# Substitutions in a minibinder against a protein-tyrosine-phosphatase

The target is a protein-tyrosine-phosphatase from Bacillota.

Target sequence: MIKVLFICHGNICRSPMSEFILRDMVAKRGIADQFEIASAATSREEIGNPVYPPAVRKLREHGIDPSGKRARQMTKQDYEYYDYLLAAEQYNIQNMLRIVGGDPEHKIHRLLDYSKHPRDIDDPWYSGDFETAYRDIVEGCEAFLESFK

Starting binder: DIEEIAEEIKELLKAIRRFLDNQDDDEDDEDIRELRKLIRELKYLYREFRKAIEDGKYDKAYKIYREFNKLLRKAFELIRERRKKRRKKKKR

Here is the predicted structure of the unmutated complex.
Amino acid sequence: MIKVLFICHGNICRSPMSEFILRDMVAKRGIADQFEIASAATSREEIGNPVYPPAVRKLREHGIDPSGKRARQMTKQDYEYYDYLLAAEQYNIQNMLRIVGGDPEHKIHRLLDYSKHPRDIDDPWYSGDFETAYRDIVEGCEAFLESFK
Amino acid sequence: DIEEIAEEIKELLKAIRRFLDNQDDDEDDEDIRELRKLIRELKYLYREFRKAIEDGKYDKAYKIYREFNKLLRKAFELIRERRKKRRKKKKR
């Protein structure tokens, strides 16, 4: 069982998109029972809120339904429980390290660090560009899964 | 131009939200509660600003920008006052 926690600032755009996109990918590949997938925020700002409506619409265009997901803040216990803590951007990692106190087991990475072109996933909350965020997340999730081969 | 303004207010809003993220759990602190309230208002104005630009309503966008700047100044004043308070506590 591989336990994956996706992290972004608010847990309403990038990290729930990542959660549901990876969940869909492993289901389509017939390996869903090998993965436990979740997402959380570094910030308390959006706790209890659903996935941001434009992110929901983008996911639904691809046959993915994030209904039921509510934002939560990550905890120190998440570091112990999950095998991979995958950030949307470098600044998320700074906040994650503040929350969990360090990364001695080297569990914390940016999602796109697995890709051929390591980079941040731009925050679509500001830009409105959920298509680019979707494509970046797919790229990162595909590369992440490839890393197990 | 209007796109430069959009980028500037995006970065300033990000800075305020990042400042708040770096604060410990000071739930009873009045300046933090006011800052959270201002952030909610600033987020609303930012989305309305972007929508006005998208719709080509530049007069409306500039009116929103002026209101955004008013609230932005209030937010940075609260940040300055909190930093002064935190420095005094550390000296003891």

All structures and outcomes here are computed predictions, not measurements, and real binding may differ.

## K14M+R18L+R47I

In the starting binder, our first running best, Lys14 and Arg18 (helix 1) rest against target Tyr126 and Tyr91 respectively, and Arg18 forms a salt bridge with target Glu89. Arg47 (helix 2) lies against target Trp125. How would K14M+R18L+R47I change engagement?

Result: Predicted engagement weakens greatly, and no reliable pose emerges. Three positive charges disappear together, so no single substitution can be blamed.

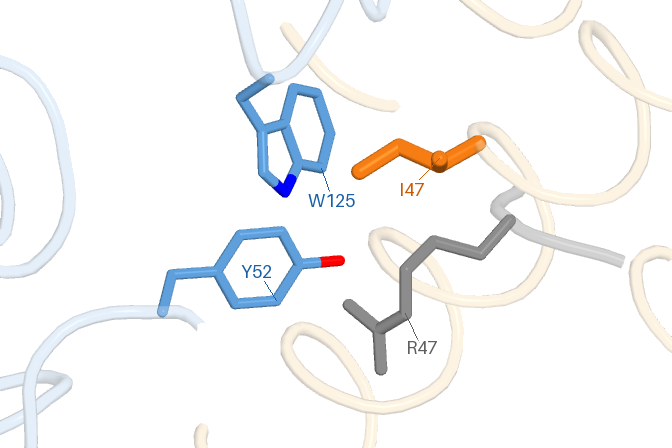
R47I near target Tyr52 and Trp125, with the old side chain gray, the new one orange and target residues blue. Dashes in these pictures mark polar contacts in a single prediction; the discussion ignores those that don't recur across predictions.

## R17H

Binder Arg17 (helix 1) forms a salt bridge with target Glu45 and a hydrogen bond with Tyr126. Would R17H hurt binding?

Result: Yes, it is predicted to hurt. Histidine rests on target His9 and makes neither link, probably because it is shorter and mostly uncharged.

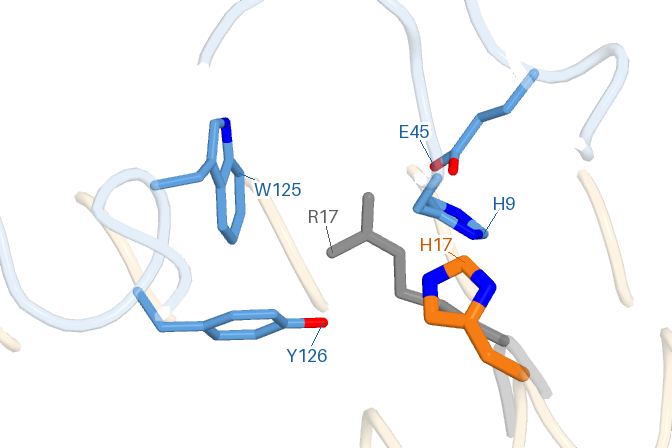
R17H with target His9, Glu45, Trp125 and Tyr126.

## K14W

Binder Lys14 lies against target Tyr126. Is it true that K14W would leave binding unaffected?

Result: No, predicted binding drops sharply. Tryptophan still meets Tyr126, but binder Arg17 loses its bridge to target Glu45, and binder Leu13 leaves target Trp125. The bulky ring may displace the helix.

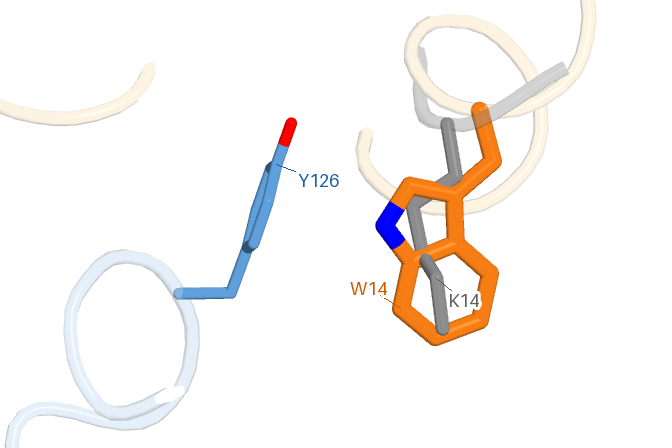
K14W with target Tyr126.

## D21E+I39L+R47N

Binder Asp21 (helix 1) hydrogen-bonds to target His9, Ile39 (helix 2) grazes target Glu45, and Arg47 rests on target Trp125. In which direction does D21E+I39L+R47N push binding?

Result: Steeply downward in the prediction. Without a trustworthy pose, the three effects cannot be separated.

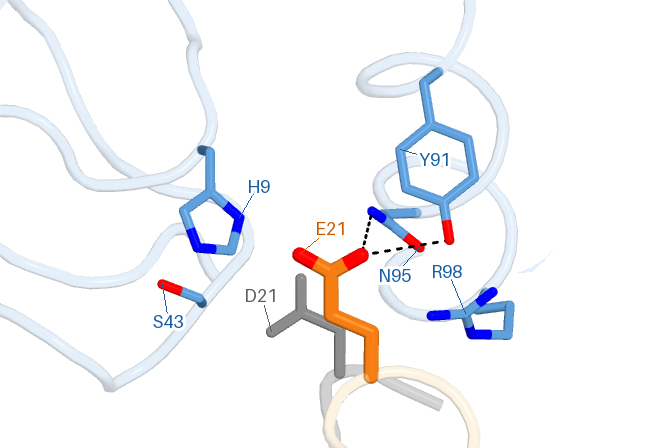
D21E with target His9, Ser43, Tyr91, Asn95 and Arg98.

## L13I+R17N+R36N

Binder Leu13 (helix 1) nestles against target Trp125 and Tyr126, Arg17 links target Glu45 and Tyr126, and Arg36 (helix 2) sits near the like-charged target Arg44. How would L13I+R17N+R36N change engagement?

Result: Modelled engagement is much weaker, and the binder's placement is uncertain. Losing arginine's reach at 17 may contribute, though it is not isolated here.

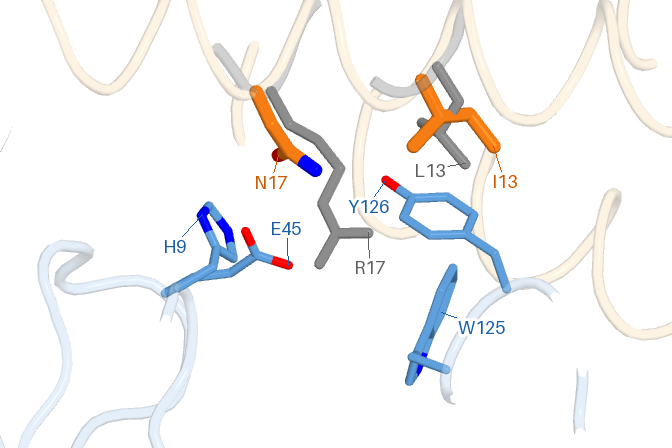
R17N and L13I laid onto the earlier design's pose, with target His9, Glu45, Trp125 and Tyr126.

## K10N

Binder Lys10 (helix 1) leans on target Tyr126. Would K10N hurt binding?

Result: Yes, it is predicted to hurt badly. Asparagine still touches Tyr126, and binder Glu27 even gains a salt bridge with target Arg44, so the contacts do not explain the loss.

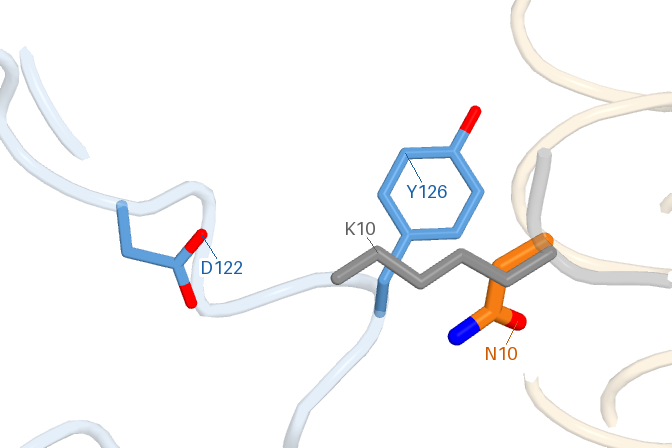
K10N with target Asp122 and Tyr126.

## R47Y

Binder Arg47 lies against target Trp125. Is it true that R47Y would leave binding unaffected?

Result: No, predicted binding falls a long way, leaving no dependable pose. A rigid ring may fit poorly where a flexible chain lay.

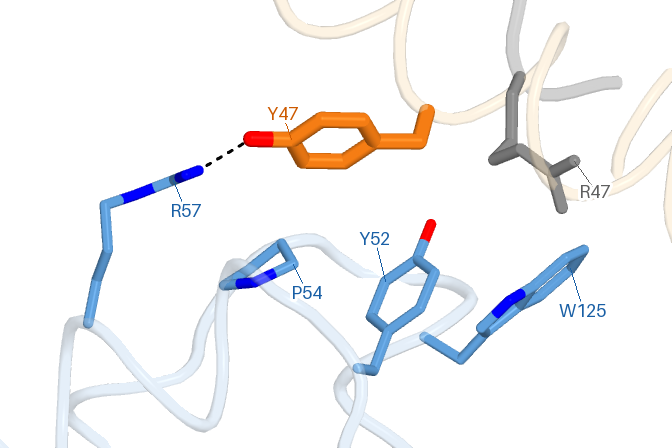
R47Y with target Tyr52, Pro54, Arg57 and Trp125.

## K14A

The long chain of binder Lys14 contacts target Tyr126. In which direction does K14A push binding?

Result: Far downward, as modelled. Alanine only brushes the ring. Since tryptophan also fares poorly, the position seems to need length without bulk, and perhaps charge.

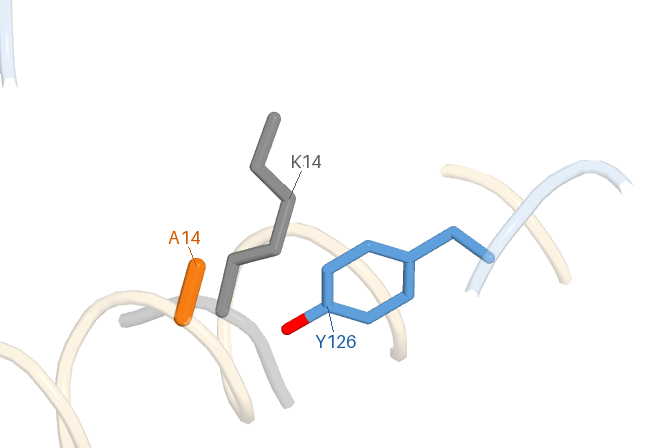
K14A with target Tyr126.

## R47Q

Binder Arg47 touches target Trp125 without hydrogen-bonding to it. How would R47Q change engagement?

Result: Predicted engagement strengthens greatly, and this candidate becomes the running best. Glutamine keeps the packing and adds a hydrogen bond to the Trp125 backbone, probably because its flexible chain places an amide at a suitable distance. Binder Asp21 loses its bond to target His9.

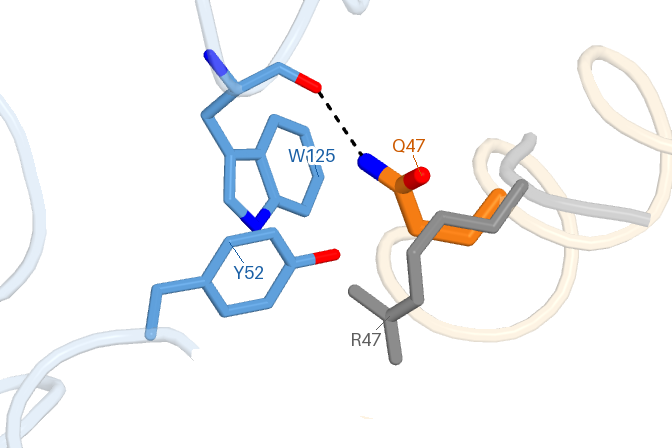
R47Q with target Tyr52 and Trp125.

## N22G

Binder Asn22 (helix 1) only skims target Arg98. Would N22G hurt binding?

Result: No, the prediction shows no real effect. Glycine skims Arg98 too, suggesting that the side chain adds little. The running best keeps Asn22.

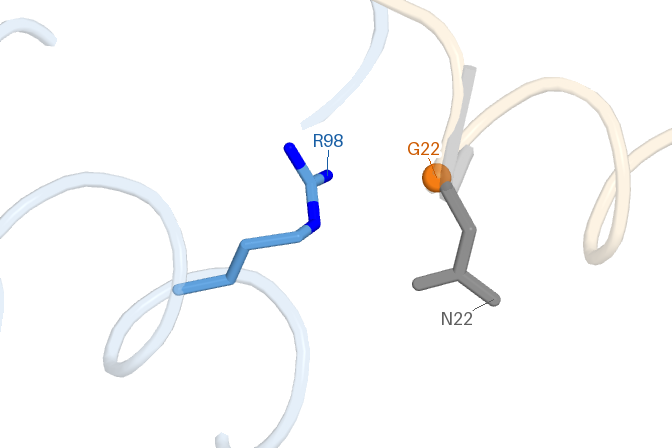
N22G with target Arg98.

## K14G

Binder Lys14 sits against target Tyr126. Is it true that K14G would leave binding unaffected?

Result: No, computed binding drops heavily. Glycine hardly reaches the ring, and new hydrogen bonds from binder Arg17 and Arg50 do not compensate. Lost packing is a likely cause, and glycine may also loosen the helix.

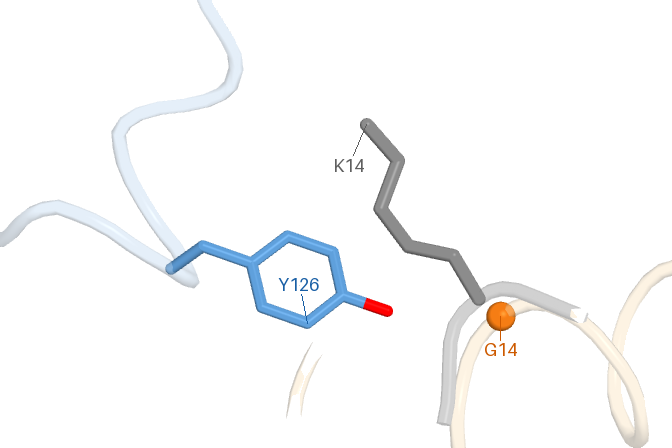
K14G with target Tyr126.

## D21H

In the running best, binder Asp21 hydrogen-bonds to target Tyr91 and Asn95, and through its backbone to Arg98. In which direction does D21H push binding?

Result: Downward in the prediction. Histidine bonds to target Thr42 and Asn95 and touches Ser43, but loses the Tyr91 and Arg98 links. This polar patch may prefer a carboxylate to a ring.

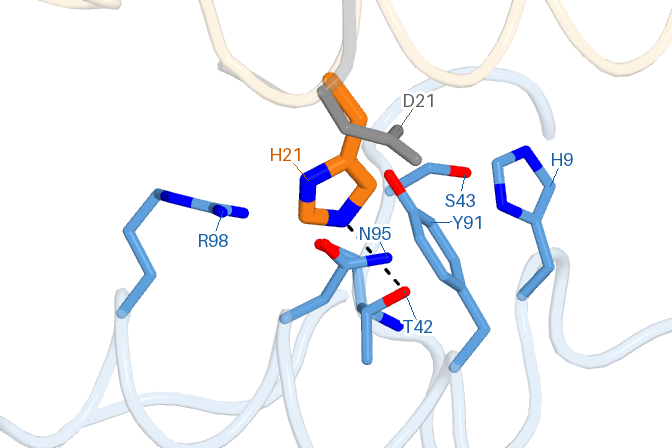
D21H with target His9, Thr42, Ser43, Tyr91, Asn95 and Arg98.

## L13I+R17V+R36D

Binder Leu13 contacts target Trp125 and Tyr126, Arg17 contacts target His9, Glu45 and Tyr126, and Arg36 is close to target Arg44. How would L13I+R17V+R36D change engagement?

Result: It is expected to weaken greatly. Ile13 and Val17 make only glancing contacts, and binder Lys43 loses its bridge to target Glu46. Asp36 removes the like-charge pairing but finds no steady partner. Lost packing and salt bridges probably outweigh any relief, though the individual effects are unknown.

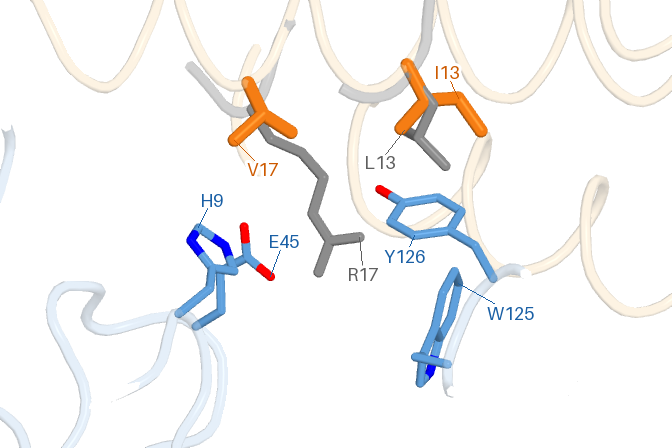
R17V and L13I with target His9, Glu45, Trp125 and Tyr126.

## D25E

Binder Asp25, in a loop, grazes target Arg44. Would D25E hurt binding?

Result: No, predicted binding is about the same. Glutamate keeps the charge and the faint contact, so its extra length seems to add nothing. Asp25 stays.

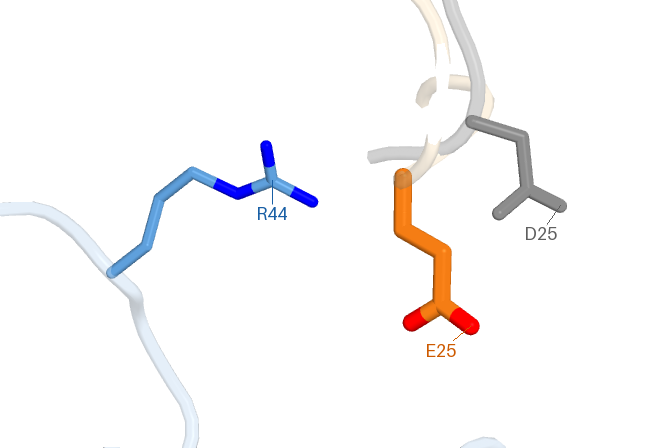
D25E with target Arg44.

## Y46Q

Binder Tyr46 (helix 2) presses against target Trp125 and Tyr126 and hydrogen-bonds to the Tyr126 backbone. Is it true that Y46Q would leave binding unaffected?

Result: No, predicted binding drops steeply, with no convincing pose. Glutamine can hydrogen-bond, but probably cannot replace a broad ring between aromatic neighbours.

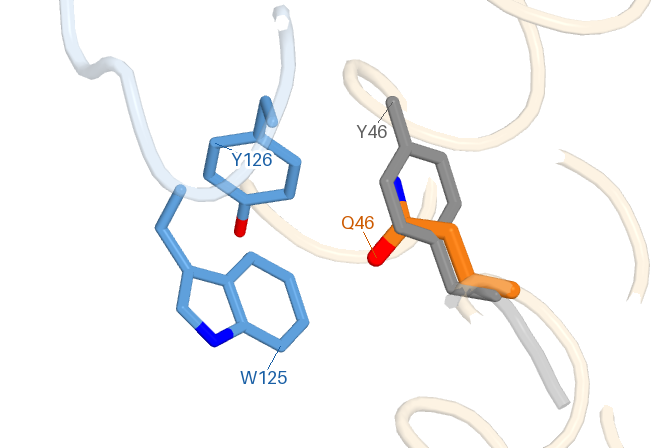
Y46Q laid onto the earlier design's pose, with target Trp125 and Tyr126.

## A6L+I9A+D21E

Binder Ala6 and Ile9 (helix 1) make no lasting target contact, while Asp21 bonds to target Tyr91, Asn95 and Arg98. In which direction does A6L+I9A+D21E push binding?

Result: Upward in the prediction, and all three substitutions join Gln47 in the running best. Leu6 and Ala9 remain off the interface. Glu21 hydrogen-bonds to target His9, Thr42 and Asn95, touches Ser43 and keeps its backbone bond to Arg98. Binder Arg18 also regains its bridge to target Glu89.

Glutamate's longer reach plausibly helps, but it is never tested alone, and it also appears in the much poorer D21E+I39L+R47N candidate.

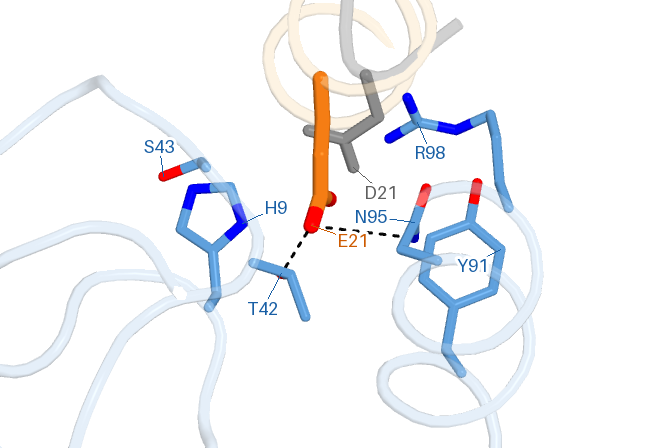
D21E with target His9, Thr42, Ser43, Tyr91, Asn95 and Arg98.

## Q23N+I39V+Y46F

Binder Gln23 (loop) has no steady target partner, Ile39 brushes target Glu45, and Tyr46 contacts target Trp125 and Tyr126. How would Q23N+I39V+Y46F change engagement?

Result: Modelled engagement is essentially unchanged, and the running best stands. Asn23 and Val39 behave like their predecessors. Phe46 loses the hydrogen bond but still meets both aromatic residues, suggesting that the ring matters more than the hydroxyl.

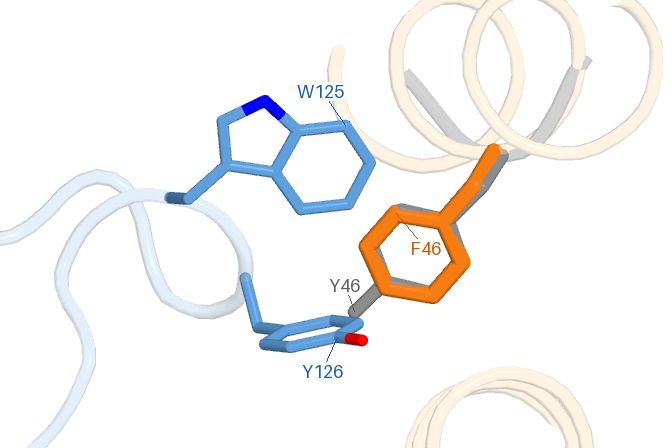
Y46F with target Trp125 and Tyr126.

## N22G

Binder Asn22 now hydrogen-bonds to target Tyr91. Would N22G hurt binding in this setting?

Result: No, again no real effect is predicted. Glycine loses that bond and just grazes target Arg98, so the bond appears dispensable. Asn22 is retained.

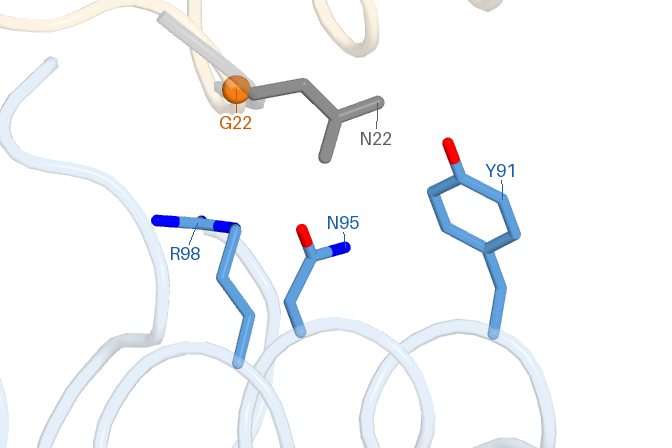
N22G with target Tyr91, Asn95 and Arg98.

## The final design and what the target wants

The best design overall carries A6L+I9A+D21E+R47Q. It is predicted to bind far better than the start, with a confidently modelled interface.

Final binder: DIEEILEEAKELLKAIRRFLENQDDDEDDEDIRELRKLIRELKYLYQEFRKAIEDGKYDKAYKIYREFNKLLRKAFELIRERRKKRRKKKKR

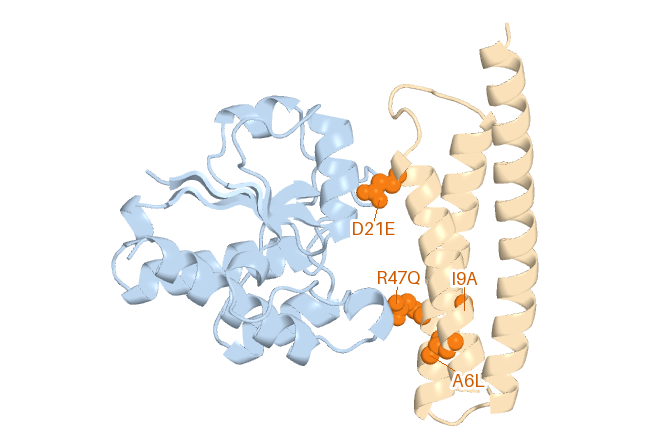
The whole final complex, with the target pale blue, the binder pale orange and side chains that differ from the start as orange spheres.

The predictions favor a binder that surrounds target Trp125 and Tyr126. On helix 1, this means long, flexible lysines at 10 and 14, with Leu13 beside them. On helix 2, it means an aromatic ring at 46 and a glutamine at 47 that reaches the Trp125 backbone, the clearest single gain.

Around that core, they favor complementary charges and hydrogen bonds. Binder Arg17 and Lys43 pair with target Glu45, Lys43 also with Glu46, and binder Arg18 with target Glu89, although only Arg17 is tested alone. An acidic residue at 21, glutamate in the best design, suits the target's polar patch of His9, Thr42 and Asn95.

Binder positions 22, 23, 25 and 39 tolerate the small changes tried. The predictions argue against shortening Lys10, Lys14 or Arg17, placing rings at 14, 21 or 47, and removing the ring at 46.